Q: A tyrosine sits beside a strip of hydrophobic helical residues on the target, a ketoreductase (KR) domain-containing protein from Sordariomycetes. What does an 85-residue minibinder need there?

Target: MADFWTEEVIADQKRDLPILATKENTAGGTYIVTGANSGLGLEAAKHYVALGAAKVILAVRNLASGENAKAEIEAATSTSGIAEVWHLDLASYDSVKAFASKATEELERIDAVIENAGVALDRFVLAEGHESSVTINVYSTFLLGILLLPKLKESAVKFGTLPI

Starting binder: GPHLSRSDLEEIAKGLAIFFEFLGIEPKYIEKVQKALDDFQENGGDDEKLLENLEEIIEEALKEQKDPEVRARLRAVLAFIRGLR

Predicted complex (target, then binder):
Amino acid sequence: MADFWTEEVIADQKRDLPILATKENTAGGTYIVTGANSGLGLEAAKHYVALGAAKVILAVRNLASGENAKAEIEAATSTSGIAEVWHLDLASYDSVKAFASKATEELERIDAVIENAGVALDRFVLAEGHESSVTINVYSTFLLGILLLPKLKESAVKFGTLPI
Amino acid sequence: GPHLSRSDLEEIAKGLAIFFEFLGIEPKYIEKVQKALDDFQENGGDDEKLLENLEEIIEEALKEQKDPEVRARLRAVLAFIRGLR
């Protein structure tokens, strides 16, 4: 008798592997990292700065925690002036819209958006009959990505890069 | 939760077309998204009709996809669109 795996369990074990960032595909670019104040988001932000990014937006709910993360990144990479802390509250639709509008208007380019707060997205999207209360953060993470896609496409065309 | 304006729904539809483009979805589905958006804009659009059309387009595209990664991403955006209704 074959063992059974539910779609939810299989989906929980699947993660899209990030495109491997290199100095060649990263240098000079602008990157937005959500949840960048700790964990995988902080490490991703450090990595982009170390690879020569021109700008890394640390999109965080708590600005003080974001400034601590910025200081940690600057110390680890021996850089300054690359990481910027921007407020983003994924539990607030208005915050998501304001962030996307600001990013679209103020940034010369966006080369990738790394949405670490969406780690639960694949689990709950694939198990959608089970966890309605988590849907707001998943929804907002997807909304942010969707709203930024025009700027990502514009940037890729203008600077000859592909969005991640 | 928060209510999406007409302008928000237009931006979502535009983003979906670009999402399809990045996934390599056949151009006919991108054109269907654009037609749904054009219809929505033309005469004071119906939010429910737009979302229903987008859902159907994603479902049709999903039926033709065999690549597991593309299928997973189409299922994710399908769930997102369904959640807006």
């Amino acid at each position: 008798m074959a063992d059974f795996w539910t779609e939810e369990v299989i989906a929980d074990q699947k993660r899209d592997l990030p495109i491997l960032a290199t100095k060649e595909n990263t240098a000079g670019g602008t990157y937005i990292v959500t949840g960048a104040n700790s964990g995988l988001g902080l490490e991703a932000a450090k990595h982009y700065v170390a690879l020569g990014a021109a700008k890394v937006i640390l999109a965080v709910r708590n600005l003080a925690s974001g400034e601590n993360a910025k200081a940690e990144i600057e110390a680890a990479t021996s850089t300054s002036g690359i990481a910027e802390v921007w407020h983003l509250d994924l539990a607030s639709y208005d915050s998501v819209k304001a962030f996307a509008s600001k990013a679209t208007e103020e940034l010369e380019r966006i080369d990738a958006v790394i949405e670490n707060a969406g780690v639960a997205l694949d689990r709950f999207v694939l198990a959608e009959g089970h966890e309605s209360s988590v849907t707001i953060n998943v929804y907002s993470t997807f909304l942010l990505g969707i709203l930024l896609l025009p700027k990502l496409k514009e940037s890729a065309v203008k600077f000859g890069t592909l969005p991640i | 939760g928060p209510h999406l304006s007409r302008s928000d729904l237009e931006e979502i539809a535009k983003g979906l077309a670009i999402f399809f483009e990045f996934l390599g979805i056949e151009p006919k589905y991108i054109e269907k998204v654009q037609k749904a958006l054009d219809d929505f804009q033309e005469n004071g659009g119906d939010d429910e009709k737009l979302l229903e059309n987008l859902e159907e387009i994603i479902e049709e595209a999903l039926k033709e996809q065999k690549d597991p990664e593309v299928r997973a991403r189409l299922r994710a955006v399908l769930a997102f669109i369904r959640g807006l209704r």

A: Everything said here about structure and binding comes from computed predictions, not measurements. Changed residues are the binder's, and the partners they touch are the target's. Each mutant is compared with the baseline, the best design so far, and only improvements carry forward.

Q: What about valine in place of Phe22, with serines in place of Ala72 and Ala79?

A: Phe22 rests on Leu149 and Lys153, Ala72 has no steady partner, and Ala79 grazes Glu128. The mutant is predicted to bind worse. The binder shifts, Val22 meets Thr6, and Ser79 makes a backbone hydrogen bond to Tyr139. Lost aromatic packing may contribute.

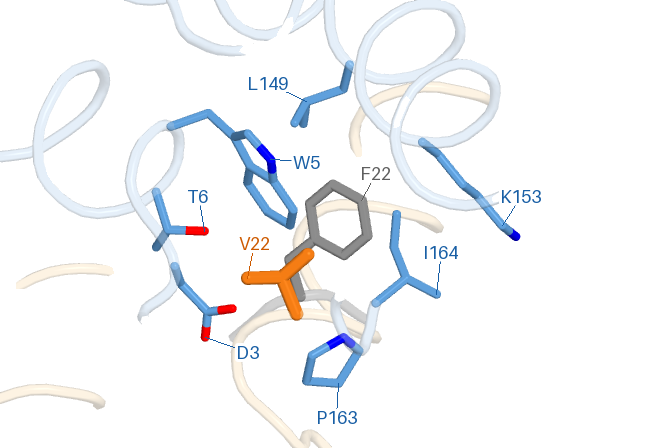
Valine (new, orange) in place of Phe22 (old, gray), with target Thr6, Leu149 and Lys153 (blue). Each close-up shows one of several predicted models, with close polar atoms joined by dashes; some don't hold up in repeat predictions, and the text doesn't count them.

Q: Phenylalanine in place of Leu4?

A: Leu4, in a loop, lies against Tyr93. The modelled interaction gets stronger, making this the baseline. In a shifted pose, Phe4 touches both Tyr93 and Leu143, so the larger ring probably covers more hydrophobic surface.

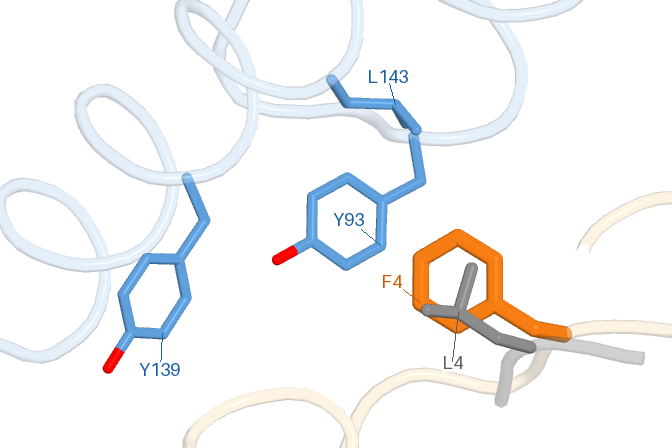
Phenylalanine in place of Leu4, with target Tyr93, Tyr139 and Leu143.

Q: Isoleucines in place of Gly15 and Phe80, and phenylalanine in place of Val77?

A: Gly15, in helix 1, skims Ile146 and Leu149. In helix 4, Val77 brushes Phe142, while Phe80 nestles against Tyr139, Phe142 and Leu143. Predicted binding is far worse. No reliable arrangement emerges, perhaps because the reshaped surface no longer fits.

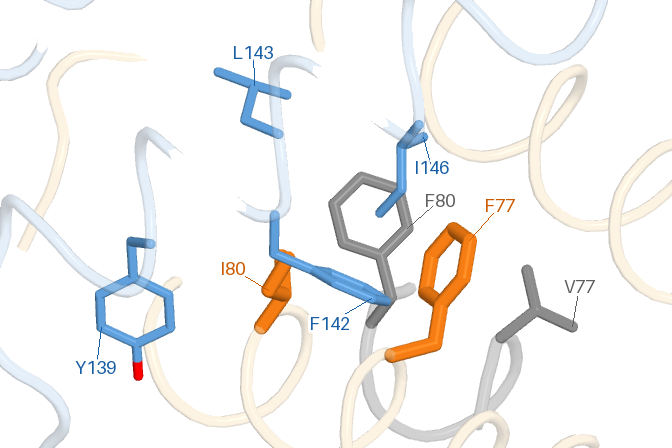
Isoleucine in place of Phe80 and phenylalanine in place of Val77, with target Tyr139 and Phe142.

Q: Aspartate in place of Glu21?

A: Glu21, in helix 1, forms a salt bridge with Lys153. The change is expected to reduce affinity. The binder moves, Asp21 has no steady partner, and Phe22 loses Lys153. Aspartate keeps the charge but seems too short.

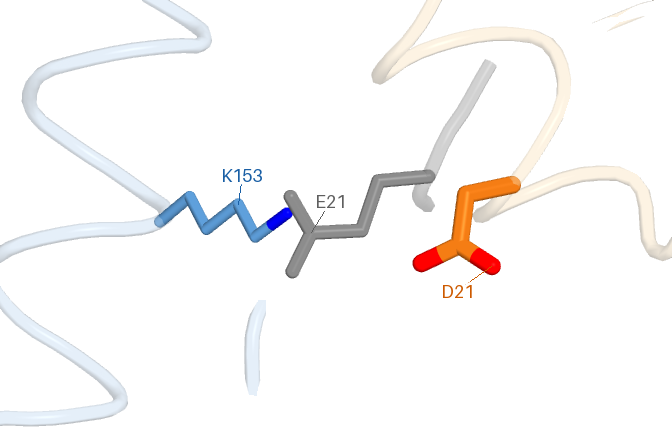
Aspartate in place of Glu21, with target Lys153.

Q: Isoleucine in place of Phe4?

A: Phe4 spans Tyr93 and Leu143. The modelled interaction weakens. Ile4 keeps only Tyr93, and as the pose shifts, target Ile146 trades binder Phe19 for Ile12. Like leucine, isoleucine apparently lacks the ring's reach.

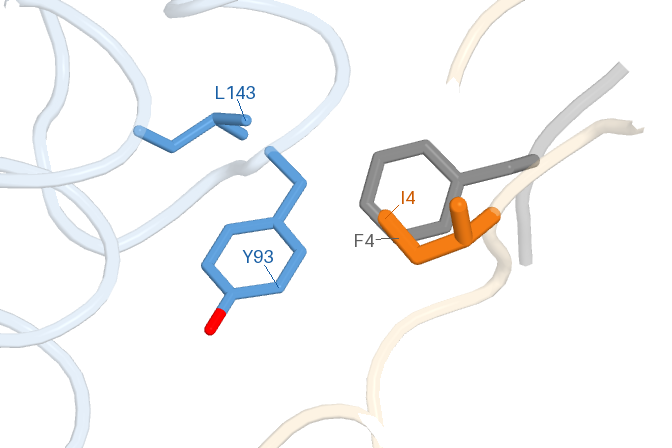
Isoleucine in place of Phe4, with target Tyr93 and Leu143.

Q: Methionines in place of Ile12 and Leu16?

A: In helix 1, Ile12 presses on Leu143 and Leu16 grazes Ile146. This mutant is predicted to bind far worse. Both methionines only brush Ile146, with Met12 also skimming Leu147. The binder shifts, separating Phe22 from Lys153 and Ala76 from Phe142. Flexible chains may seat the helix less well than branched ones.

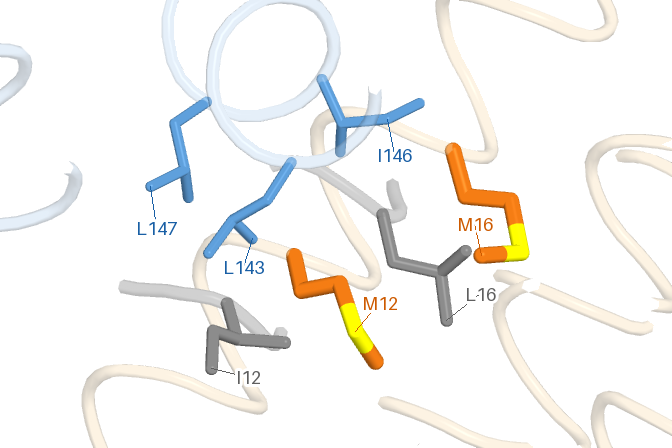
Methionines in place of Ile12 and Leu16, with target Leu143, Ile146 and Leu147.

Q: Glycine in place of His3, leucine in place of Ala76, and serine in place of Ala79?

A: His3 skims Lys97, Ala76 sits on Phe142, and Ala79 brushes Tyr139. Predicted binding improves, and all three carry forward. In the new pose, Gly3 makes a backbone hydrogen bond to Lys97, Leu76 covers Val134, Tyr139 and Phe142, and Ser79 touches Glu131 and hydrogen-bonds to Tyr139. These gains plausibly outweigh Phe22 losing Lys153, though no single change can take the credit.

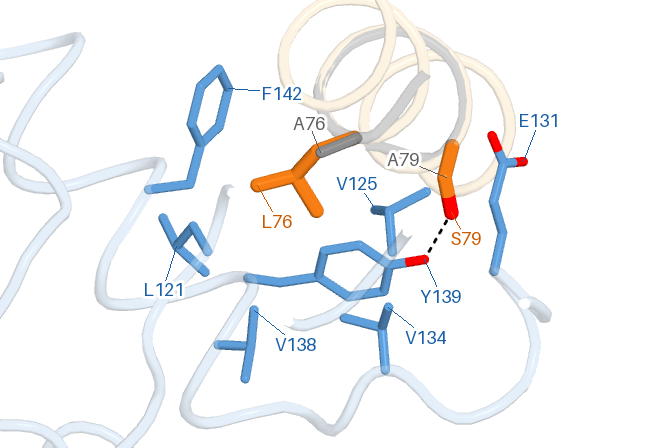
Leucine in place of Ala76 and serine in place of Ala79, with target Glu131, Tyr139 and Phe142, the old binder overlaid on the new pose.

Q: Tyrosine in place of Phe4, asparagine in place of Phe19, and methionine in place of Glu21?

A: Phe4 touches Tyr93, Lys97 and Leu143; Phe19 touches Trp5, Phe142, Ile146 and Leu149; Glu21 pairs with Lys153. Expected affinity falls sharply. The binder cannot be placed confidently, possibly because a hydrophobic anchor and a salt bridge go together.

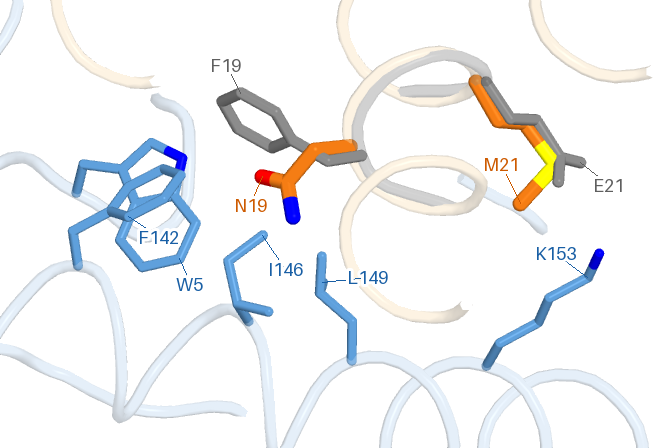
Asparagine in place of Phe19 and methionine in place of Glu21, overlaid on the earlier pose, with target Ile146, Leu149 and Lys153.

Q: Arginine in place of Ile18, tryptophan in place of Phe19, and leucine in place of Phe80?

A: Ile18 lies on Leu149, Pro150 and Lys153, and the two rings share Phe142 within their hydrophobic patches. The modelled interaction gets much weaker. Arg18 keeps only Pro150, Trp19 meets Leu121 and Leu149, and Leu80 holds Tyr139 and Phe142 but loses Leu143. The shifted binder gains loop contacts with Tyr139, apparently too little to repay the disrupted helix packing.

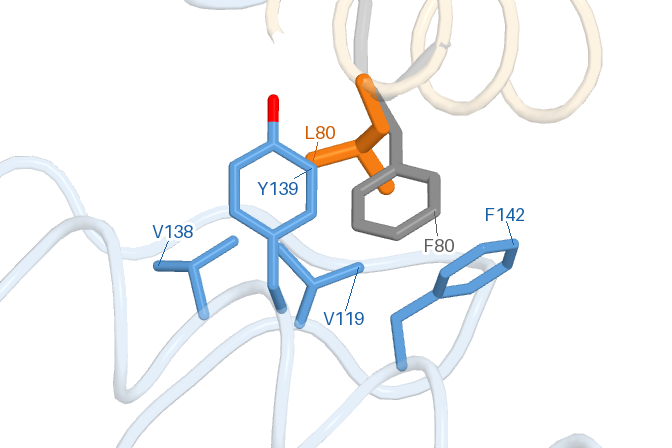
Leucine in place of Phe80, with target Tyr139 and Phe142, the old binder overlaid on the new pose.

Q: Methionine in place of Ala72, glutamine in place of Arg73, and tyrosine in place of Phe80?

A: Ala72 now touches Val125, Arg73 forms a salt bridge with Asp122, and Phe80 contacts Tyr139, Phe142 and Leu143. The prediction is far worse binding. No dependable pose appears; losing the charge pair or burying a hydroxyl could be responsible.

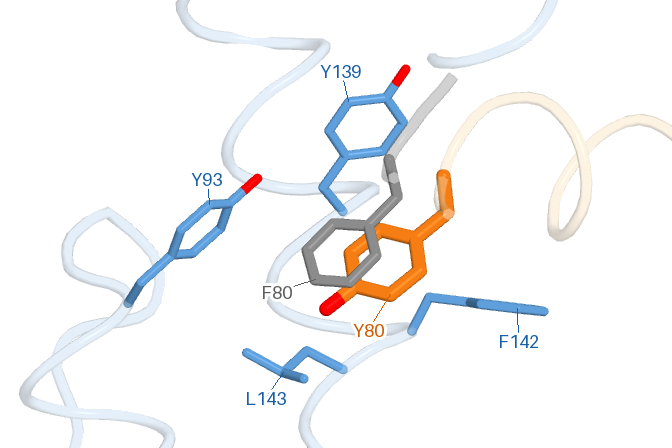
Tyrosine in place of Phe80, with target Tyr139, Phe142 and Leu143.

Q: Arginine in place of Glu31?

A: Glu31, in helix 2, has no steady target contact. Predicted binding is essentially unchanged, and the baseline stays. Arg31 has none either, which probably explains why reversing the charge matters little.

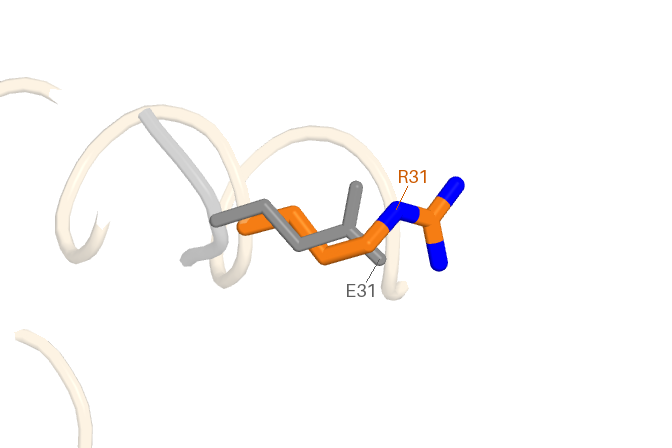
Arginine in place of Glu31, with no target residue close enough to draw.

Q: Proline in place of Asp8, asparagine in place of Glu11, and lysine in place of Arg73?

A: Asp8 and Arg73 form salt bridges with Lys97 and Asp122 respectively, and Glu11 grazes Leu147. The changes are expected to reduce affinity greatly. The binder's placement becomes uncertain. Proline is a suspect, since it removes a charge and can distort helix 1.

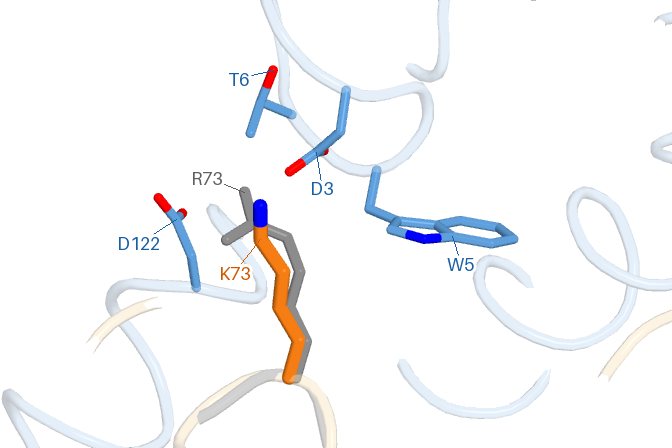
Lysine in place of Arg73, overlaid on the earlier pose, with target Trp5 and Asp122.

Q: Tyrosine in place of Glu11?

A: Glu11 only skims Leu147. This mutant is predicted to bind worse. Tyr11 just brushes Ile146 and Leu147, and the contacts do not explain the decline.

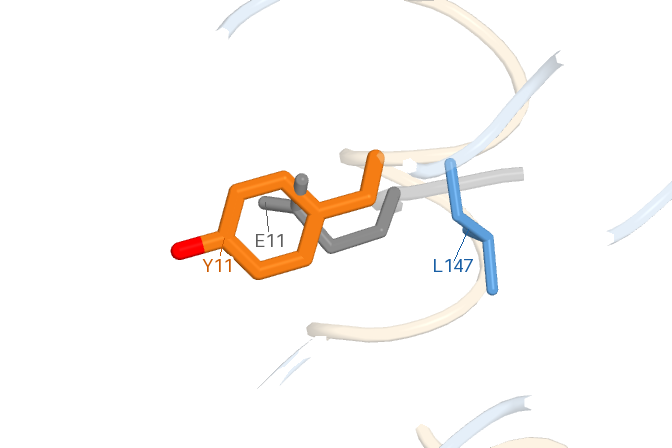
Tyrosine in place of Glu11, with target Leu147.

Q: Tryptophan in place of Ile12, and tyrosine in place of Phe22?

A: Ile12 rests on Leu143, and Phe22 on Leu149 and Ile164. The modelled interaction is much weaker. Trp12 reaches Phe142, Leu143, Ile146 and Leu147, while Tyr22 keeps only Ile164. Tryptophan may crowd the interface despite touching more of it.

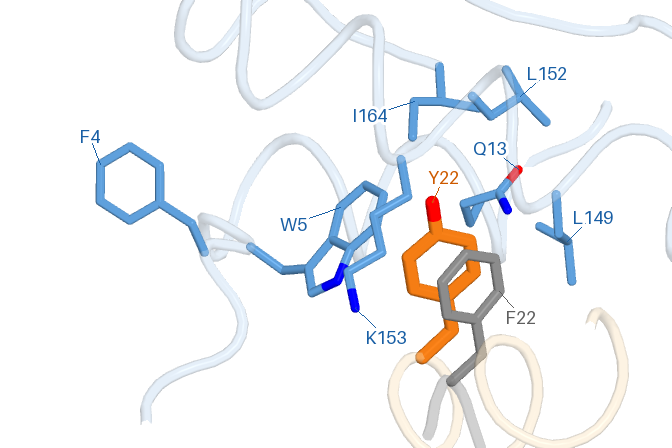
Tyrosine in place of Phe22, with target Leu149 and Ile164.

Q: Valine in place of Phe22, and histidine in place of Gly83?

A: Phe22 touches Leu149 and Ile164, while Gly83, in helix 4, has no steady partner. The pair is expected to enhance affinity and joins the baseline. His83 lies against Tyr93 and Tyr139, hydrogen-bonding to Tyr93. Val22 makes no lasting contact, and Leu76 and Ser79 lose their packing against Tyr139. Histidine's polar ring seems the likelier contributor, though it is not tested alone.

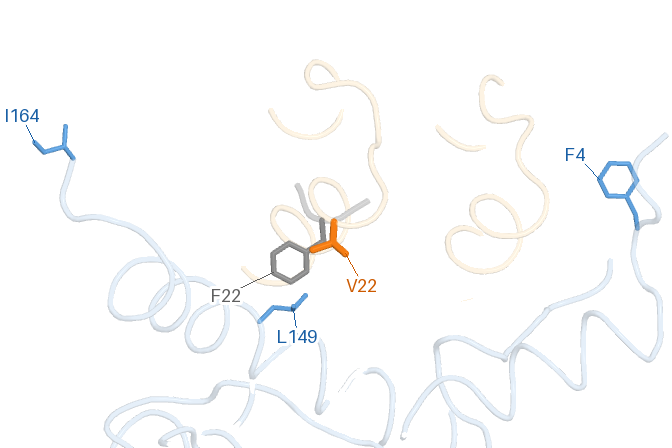
Valine in place of Phe22, with target Leu149 and Ile164.

Q: Glutamine in place of Asp8, and isoleucine in place of Arg73?

A: Asp8 pairs with Lys97, and Arg73 now hydrogen-bonds to the backbone of Asp122. Predicted binding gets worse. Gln8 touches Lys97 without a salt bridge, Ile73 meets Leu121, and Leu76 leaves Phe142 as the binder shifts. The lost polar links probably help position it.

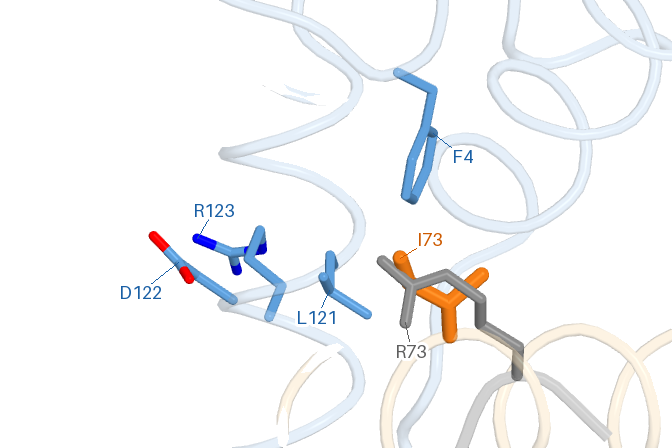
Isoleucine in place of Arg73, with target Leu121 and Asp122.

Q: Isoleucine in place of Gly15, alone?

A: Gly15 lightly touches Ile146, Leu149 and Pro150. Expected affinity drops steeply. Ile15 presses on those and Leu147, but Ile12 loses Leu143, Ile18 loses Lys153, and Phe19 loses Phe142. The added bulk likely props its neighbours off the target.

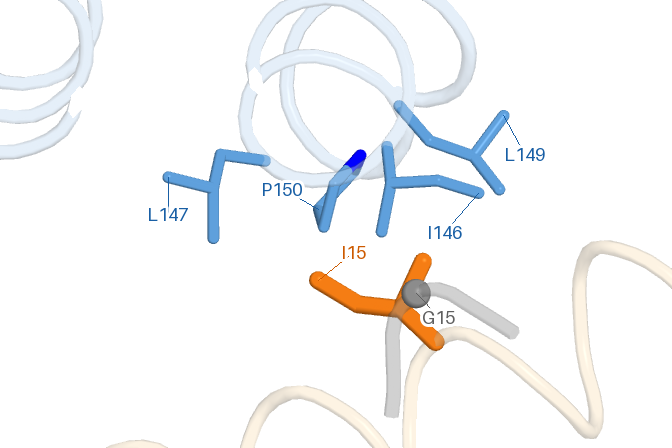
Isoleucine in place of Gly15, with target Ile146, Leu147, Leu149 and Pro150.

Q: Glutamine in place of Glu11, tryptophan in place of Phe19, and aspartate in place of Phe80?

A: Glu11 brushes Leu147; Phe19 covers Phe142, Ile146 and Leu149; Phe80 covers Tyr139, Phe142 and Leu143. The mutant is predicted to bind far worse. No trustworthy pose results, and burying aspartate's charge in a hydrophobic patch is one plausible cause.

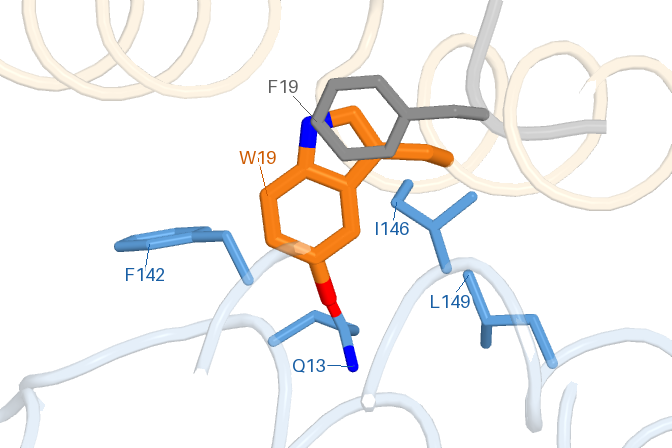
Tryptophan in place of Phe19, with target Phe142, Ile146 and Leu149.

Q: Which design comes out best?

A: The one carrying Gly3, Phe4, Val22, Leu76, Ser79 and His83. It is predicted to bind far better than the start, with a confidently modelled interface.

Final binder: GPGFSRSDLEEIAKGLAIFFEVLGIEPKYIEKVQKALDDFQENGGDDEKLLENLEEIIEEALKEQKDPEVRARLRLVLSFIRHLR

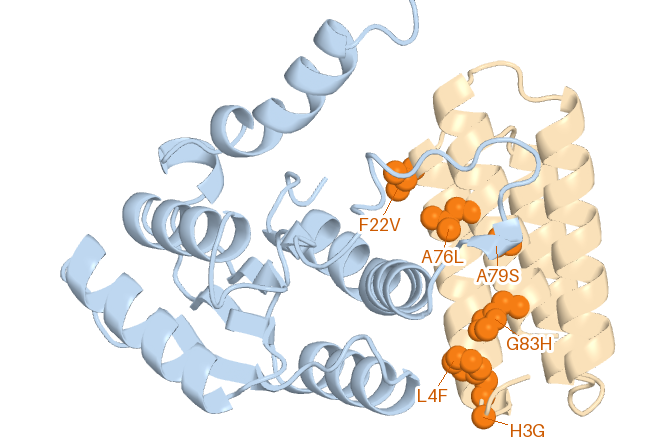
The final complex, with the target pale blue, the binder pale orange, and side chains differing from the start as orange spheres.

Q: What does this target want from a binder?

A: The predictions favor closely fitted hydrophobic side chains along the target's helical face from Tyr139 to Pro150: binder Ile12, Ile18 and Phe19 in helix 1, and Leu76, Val77 and Phe80 in helix 4. Near target Tyr93, they favor rings, with Phe4 reaching across to Leu143 and His83 to Tyr139.

Around that core, they favor polar links from binder to target: Asp8 to Lys97, Glu21 to Lys153, Arg73 to Asp122, and Ser79 to Tyr139. They argue against bulk at Gly15, a shorter acid at 21, an aliphatic residue at 4, and tyrosine at 11. Every mutant replacing Ile12, Phe19 or Phe80 is predicted to bind far worse, though each also carries other changes.